Scientist: The target is the extradiol ring-cleavage dioxygenase LigAB LigA subunit domain-containing protein from Sphingomonadales: MTVAPYYIHRMIQAIHRDPEACAAFASDPAPYYARYGLDQRQIALLEDASVASMTELGVHPNLQMKYLRMRTPRPAAGESALPGPLDAYLDRLLEKRNG

The starting design is an 84-residue minibinder: NSVFKYSKEEFVDVLENLLEVVREYGEEGARRFARKFLLAFEPYIKEDLLPYVEKILKAVPKSKKALEKTIEEVIEELKRLIAQ

The two are predicted to dock like this:
Amino acid sequence: MTVAPYYIHRMIQAIHRDPEACAAFASDPAPYYARYGLDQRQIALLEDASVASMTELGVHPNLQMKYLRMRTPRPAAGESALPGPLDAYLDRLLEKRNG
Amino acid sequence: NSVFKYSKEEFVDVLENLLEVVREYGEEGARRFARKFLLAFEPYIKEDLLPYVEKILKAVPKSKKALEKTIEEVIEELKRLIAQ
Repeated sequence: MTVAPYYIHRMIQAIHRDPEACAAFASDPAPYYARYGLDQRQIALLEDASVASMTELGVHPNLQMKYLRMRTPRPAAGESALPGPLDAYLDRLLEKRNG
Repeated sequence: NSVFKYSKEEFVDVLENLLEVVREYGEEGARRFARKFLLAFEPYIKEDLLPYVEKILKAVPKSKKALEKTIEEVIEELKRLIAQ
């Protein structure tokens, strides 16, 4: 059963707004997936976290970015390089839009 | 053509997300991220809001501080327009 992206969007927004939820999600995401009624397919696609997977779920790009940031370690103090996952995500999005 | 476009309020959220990342990274990373981010998100931005995107893009080659201030100014202006 495919759940509309509304619940996925609500989950991402709720976690992003709350630093304690961000930390809890980073430590153990399963309770959040269950709370918002995500099925195994949706969880697998989110855990894959590719542009293709999240787009298949109907997740909007800004929320895809928020999800990736919730899953990506913060850069060390003074680090100037983009984290590889975020850089790759933006490159894939540019390829999709620019052809 | 029914192409998804962000509302003005959603565009503010997009720019706030951008600002958070810019503030976290050093000079080179912040400017590279901002350029890629804005170009990647441009197709989702309504035409009447594209001048704001262009304004921020023009700040990218100047400095991280100029970039941050420009993003903050655009967000503040958009919030004023939304409140009207």

How does it sit?

Colleague: Every structure and outcome here is predicted, and none is measured. The binder's first helix offers mostly polar side chains to target N62, K66 and R69. Its second lays aromatic rings against a hydrophobic surface that includes target P61, M65, L82, L90 and L93. Each step starts from the best design so far, the parent.

Scientist: Does the D13R variant bind less well than the parent?

Colleague: Yes, it is predicted to. In helix 1, D13 hydrogen-bonds to target N62 and forms a salt bridge with target K66. The variant has no reliable pose, perhaps because arginine repels that lysine.

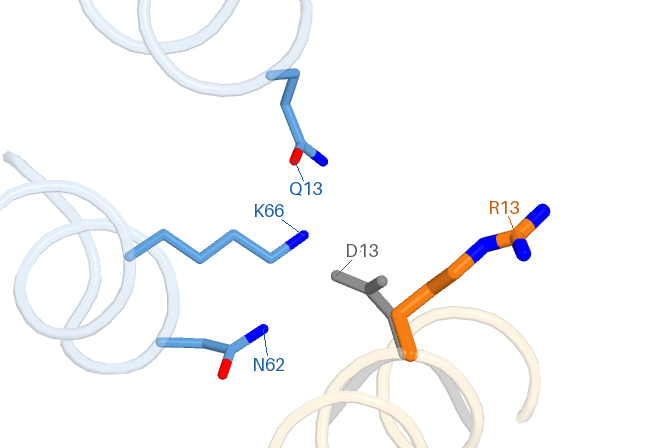
D13R laid onto the parent's pose, with the old side chain gray, the new one orange and target Q13, N62 and K66 blue. Only one of the repeated predictions is pictured each time, with dashes for its possible hydrogen bonds; some don't hold up in repeat predictions, and the text doesn't count them.

Scientist: True or false: N17S would outperform the parent.

Colleague: False, it is expected to underperform. One turn along, binder N17 hydrogen-bonds to target N62 and R69 and rests against K66. Serine is probably too short to span them, and the binder's placement becomes uncertain.

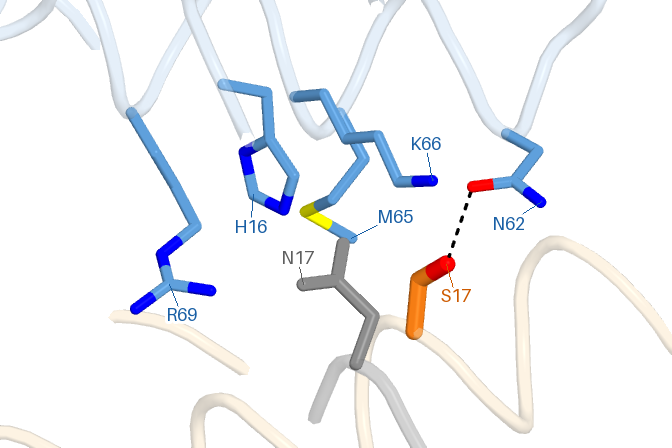
N17S, with target H16, N62, M65, K66 and R69.

Scientist: Is Y44F a gain, a loss or neutral for binding?

Colleague: About neutral, as modelled, so the parent stays. Either ring in helix 2 lies against target P61, suggesting that the hydroxyl adds little here.

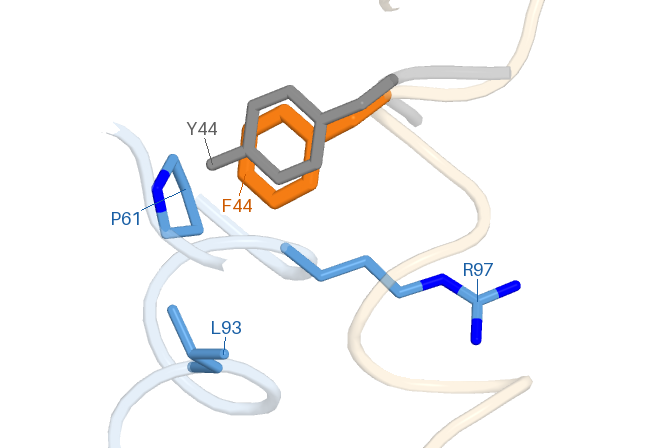
Y44F, with target P61, L93 and R97.

Scientist: What is the expected effect of A40G?

Colleague: It is expected to enhance binding greatly, and becomes the parent. A40 in helix 2 presses against target L93 and L94, while glycine only grazes them and R97. Binder R32 now meets target L82, and binder F37 reaches target L90. Removing the methyl may let the helix settle better, despite glycine's usual cost to helix stability.

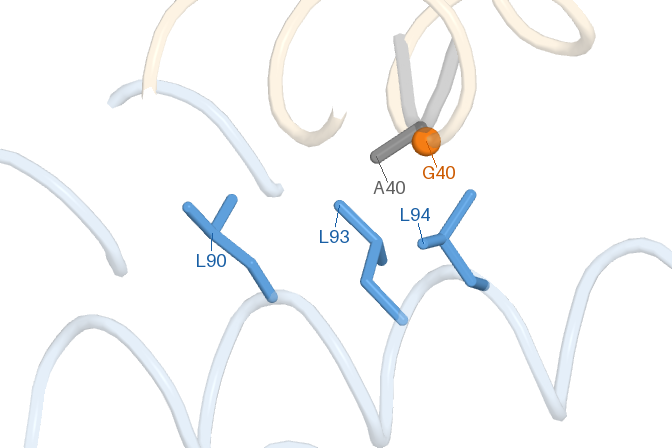
A40G, with target L90, L93 and L94.

Scientist: Would F33Y with F37T tighten or loosen the grip?

Colleague: Loosen it sharply, by prediction. Both helix 2 phenylalanines contact target M65 and L90, and F33 also covers target L82. No dependable pose emerges. Hydroxyls may suit this greasy patch poorly, but this step cannot separate the substitutions.

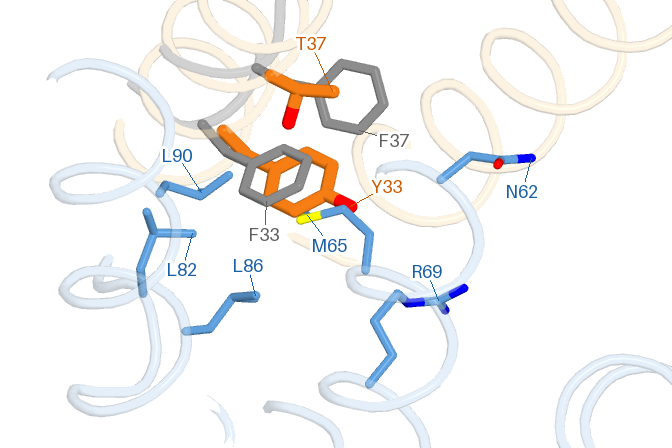
F33Y and F37T, with target N62, M65, R69, L82, L86 and L90.

Scientist: Does a variant with Y6E and E24S retain less affinity?

Colleague: Yes, far less predicted affinity. Y6, in a binder loop, lies on target N62 and hydrogen-bonds to its backbone, whereas glutamate finds no lasting partner. E24 in helix 1 forms salt bridges with target R69 and R74, whereas serine merely brushes R74 and P75. Either loss could matter, and a new contact between binder F33 and target L86 does not compensate.

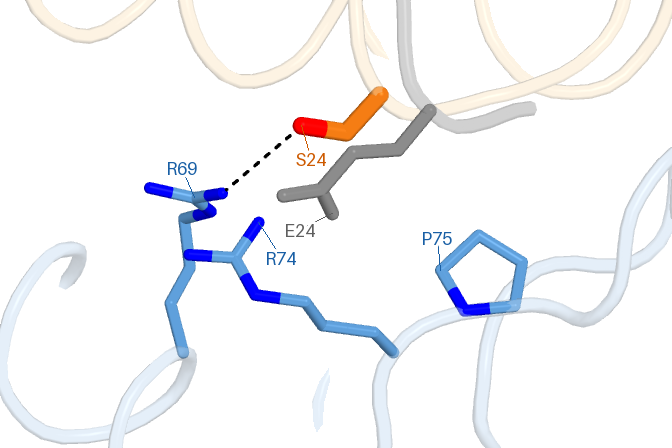
E24S, with target R69, R74 and P75.

Scientist: Does F33Y alone bind less well than the parent?

Colleague: Yes, less well in the prediction. Tyrosine keeps the contacts with target M65, L82 and L90, and binder F41 gains one with M65, so the contacts don't explain it. Burying a hydroxyl may be the cost.

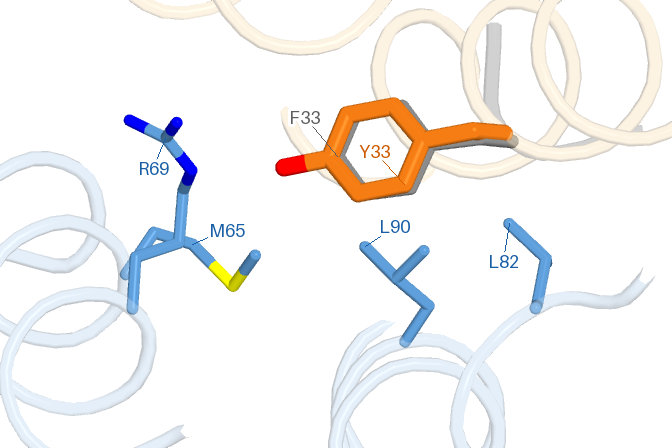
F33Y, with target M65, R69, L82 and L90.

Scientist: True or false: L39A would bind better than the parent.

Colleague: False, it is predicted to bind far worse. L39 in helix 2 hydrogen-bonds to target R97 through its backbone. Alanine could do that too, yet the variant cannot be placed reliably. The leucine may support the binder's own fold.

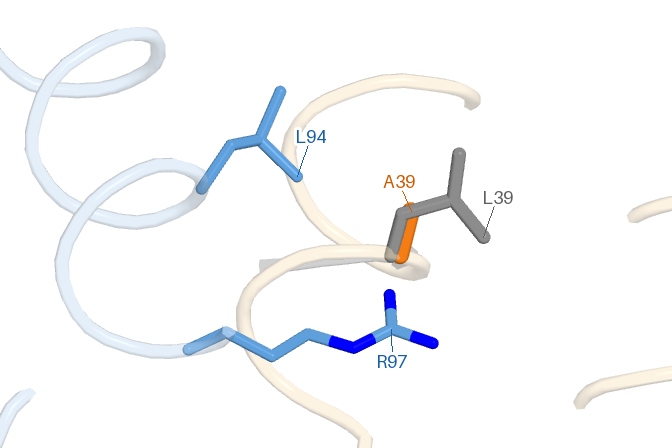
L39A, with target L94 and R97.

Scientist: Label K36M as gain, loss or neutral.

Colleague: A large computed loss. K36 in helix 2 lies along target L90 and L94 and pairs its charge with target D87 and D91. Methionine still touches L90, D91 and L94, and binder F33 picks up target L86, but both salt bridges vanish. The charge seems to be what counts.

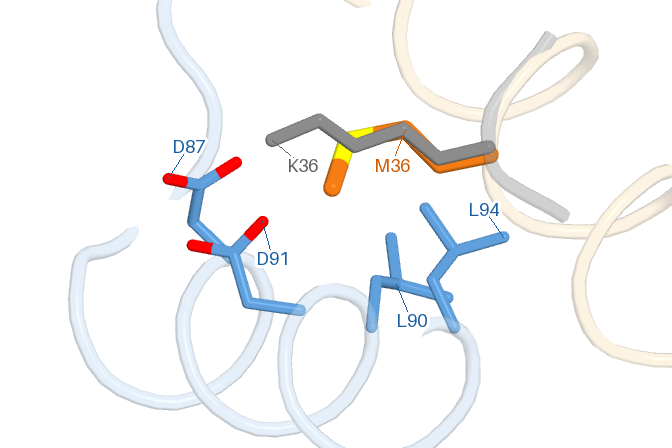
K36M, with target D87, L90, D91 and L94.

Scientist: Briefly, what should F37L do to binding?

Colleague: It is expected to diminish it greatly. Leucine keeps the contact with target L90 but loses M65, so hydrophobicity without the ring's reach appears insufficient.

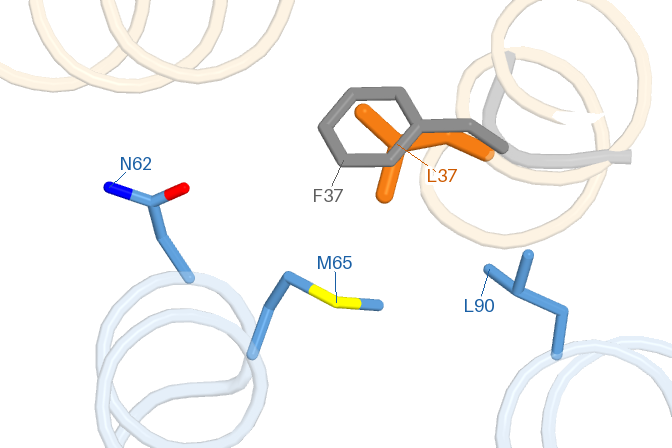
F37L, with target N62, M65 and L90.

Scientist: Would S2P with F41L tighten or loosen the grip?

Colleague: Tighten it, as modelled, and both carry forward. Binder position 2, in a loop, has no stable target contact either way. F41 in helix 2 touches target P61, N62 and L93, while leucine keeps only P61. Binder Y6 gains packing and a hydrogen bond with target H60, and binder Y25 meets target L86, though binder N17 loses its bond to target R69. The interface may be reseating, but neither substitution can take sole credit.

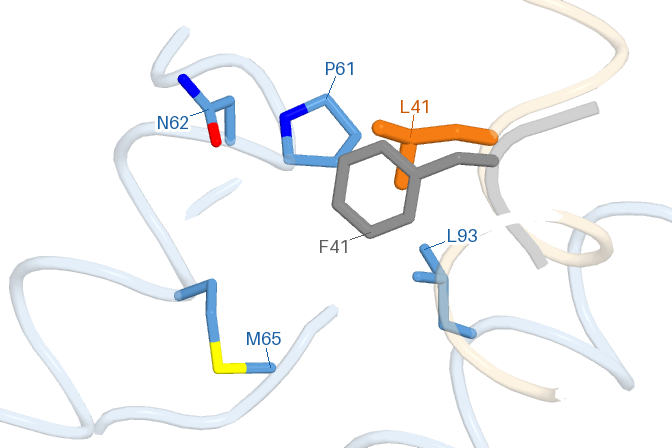
F41L, with target P61, N62, M65 and L93.

Scientist: Does combining E20L, V21F and E42F leave less affinity?

Colleague: Yes, the computed affinity falls. In helix 1, E20L trades a hydrogen bond to target H16 and a salt bridge with R69 for simple packing against R69. V21F keeps target R69 and adds M65 and L86. In helix 2, E42F gives up a salt bridge with target R97. Elsewhere, binder E16 pairs with target R17 and binder N17 bonds to the backbone of target N62, while binder F37 loses target L90. The added packing may not repay the lost polar contacts.

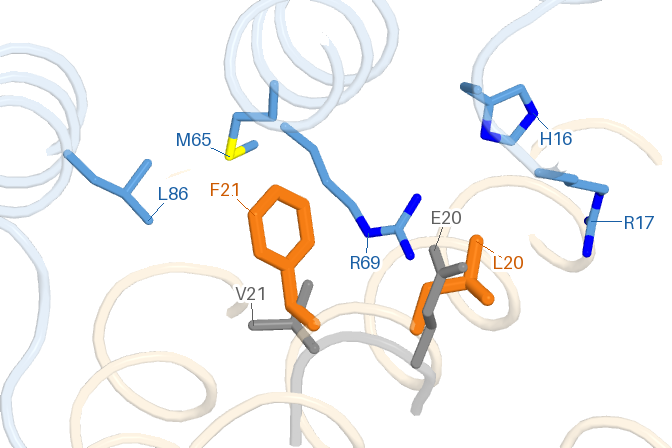
V21F and E20L, with target H16, R17, M65, R69 and L86.

Scientist: Does D13L bind less well than the parent?

Colleague: Yes, far less well, by prediction. In this parent D13 bonds to target Q13, N62 and K66. Leucine only skims Q13 and N62, and binder Y6 loses its hydrogen bond to target H60. Together with D13R, this suggests the site needs a carboxylate.

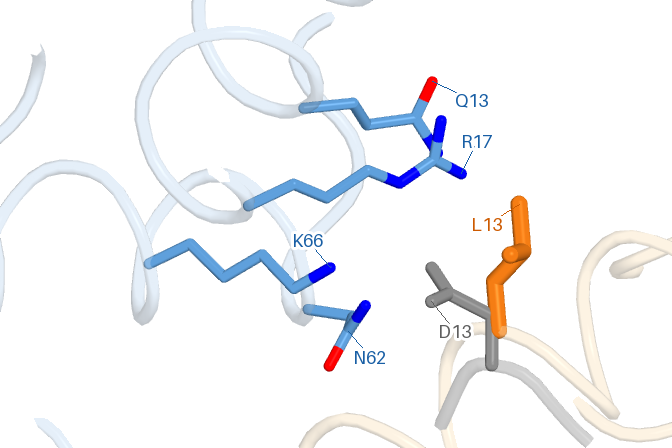
D13L, with target Q13, R17, N62 and K66.

Scientist: True or false: D13E, E24A and F37I together would outperform the parent.

Colleague: False, they are predicted to do far worse, with no trustworthy pose. Glutamate lengthens the acid facing target K66, alanine cannot pair with target R69 and R74, and isoleucine lacks the ring that spans target M65 and L90. Any of these could be responsible.

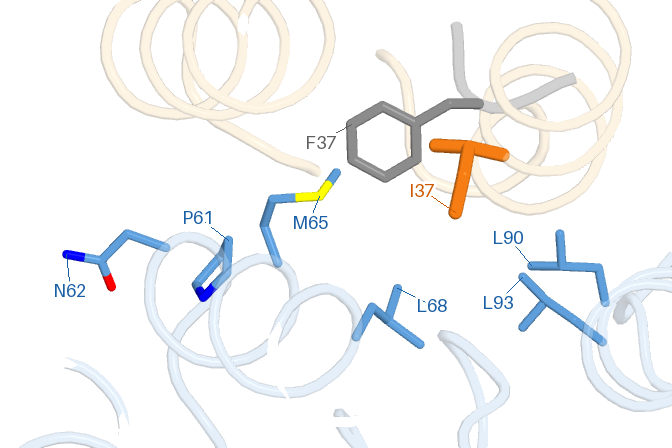
F37I, with target P61, N62, M65, L68, L90 and L93.

Scientist: Is E20Q a gain, a loss or neutral?

Colleague: A predicted loss. Glutamine preserves the hydrogen bond to target H16 but not the salt bridge with R69. Since the shape hardly changes, charge is the likely cause.

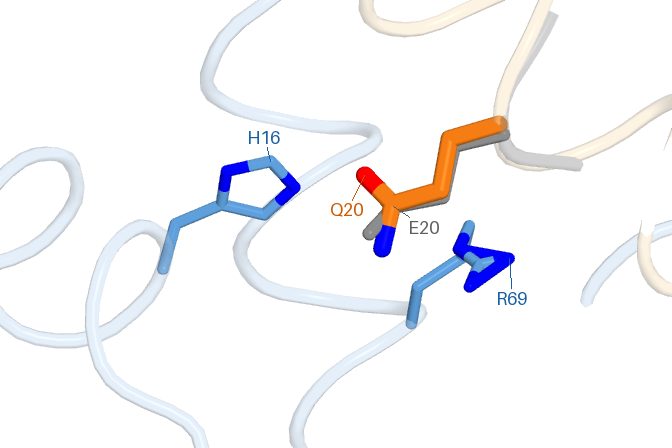
E20Q, with target H16 and R69.

Scientist: What effect is expected from L18V?

Colleague: It is expected to enhance binding, and joins the parent. Neither side chain at this helix 1 position steadily contacts the target. Binder F37 gains target L93 while binder F33 loses target L86, so altered packing within the binder may be shifting helix 2.

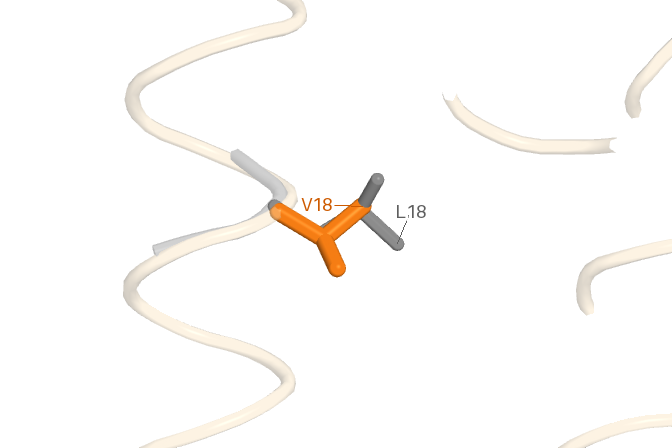
L18V, with no target residue near enough to draw.

Scientist: Would N1S, L49F and V74A together tighten or loosen the grip?

Colleague: Tighten it, by prediction, and all three are kept. They sit in the binder's opening loop, helix 3 and helix 4, respectively, without persistent target contacts before or after. The contacts don't explain the gain, though an effect on the fold is possible.

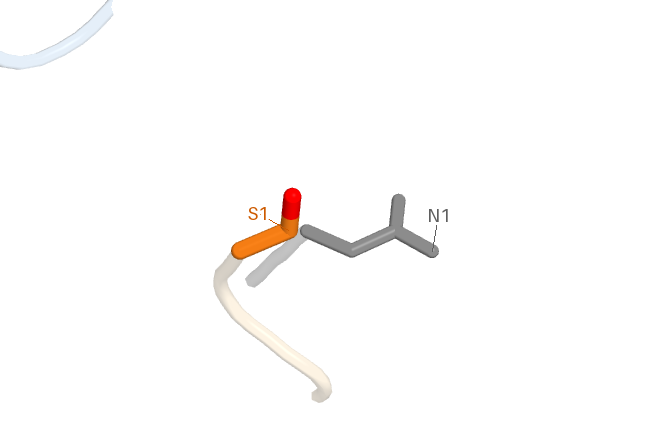
N1S, with no target residue near enough to draw.

Scientist: Which design is best overall?

Colleague: The one that step produces, with a confident modelled interface and far better predicted binding than the start: SPVFKYSKEEFVDVLENVLEVVREYGEEGARRFARKFLLGLEPYIKEDFLPYVEKILKAVPKSKKALEKTIEEAIEELKRLIAQ

It carries N1S, S2P, L18V, A40G, F41L, L49F and V74A.

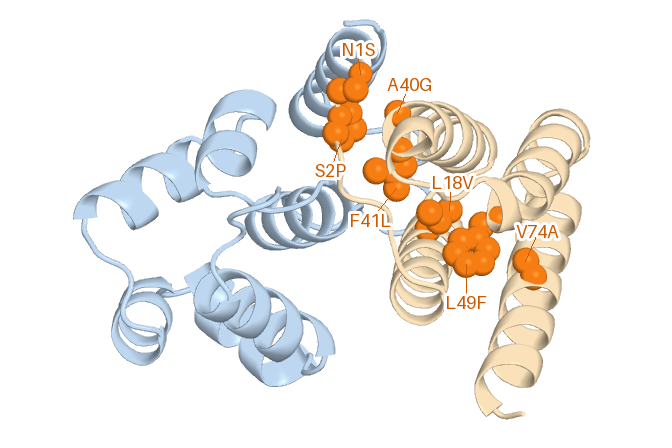
The whole final complex, with the target pale blue, the binder pale orange and side chains that differ from the start as orange spheres.

Scientist: What does this target want from a binder?

Colleague: The predictions favor a polar, acidic first helix, with D13 and N17 facing target N62 and K66, and E20 near target H16. E20 does better than glutamine, although its salt bridge to target R69 is absent from the final model. Binder E24 against target R69 and R74, Y6 against target H60 and N62, and E42 against target R97 look useful, but are changed only alongside other substitutions.

On helix 2, they favor phenylalanines at 33 and 37 over target M65 and L90, a positive K36 for target D87 and D91, leucine at 39 and glycine at 40. Against target P61, leucine serves at 41, and tyrosine or phenylalanine at 44. Substitutions away from the interface, such as L18V, can help too. The predictions argue against removing paired charges, shortening binder N17 or L39, adding a hydroxyl to F33, or giving up the ring of F37.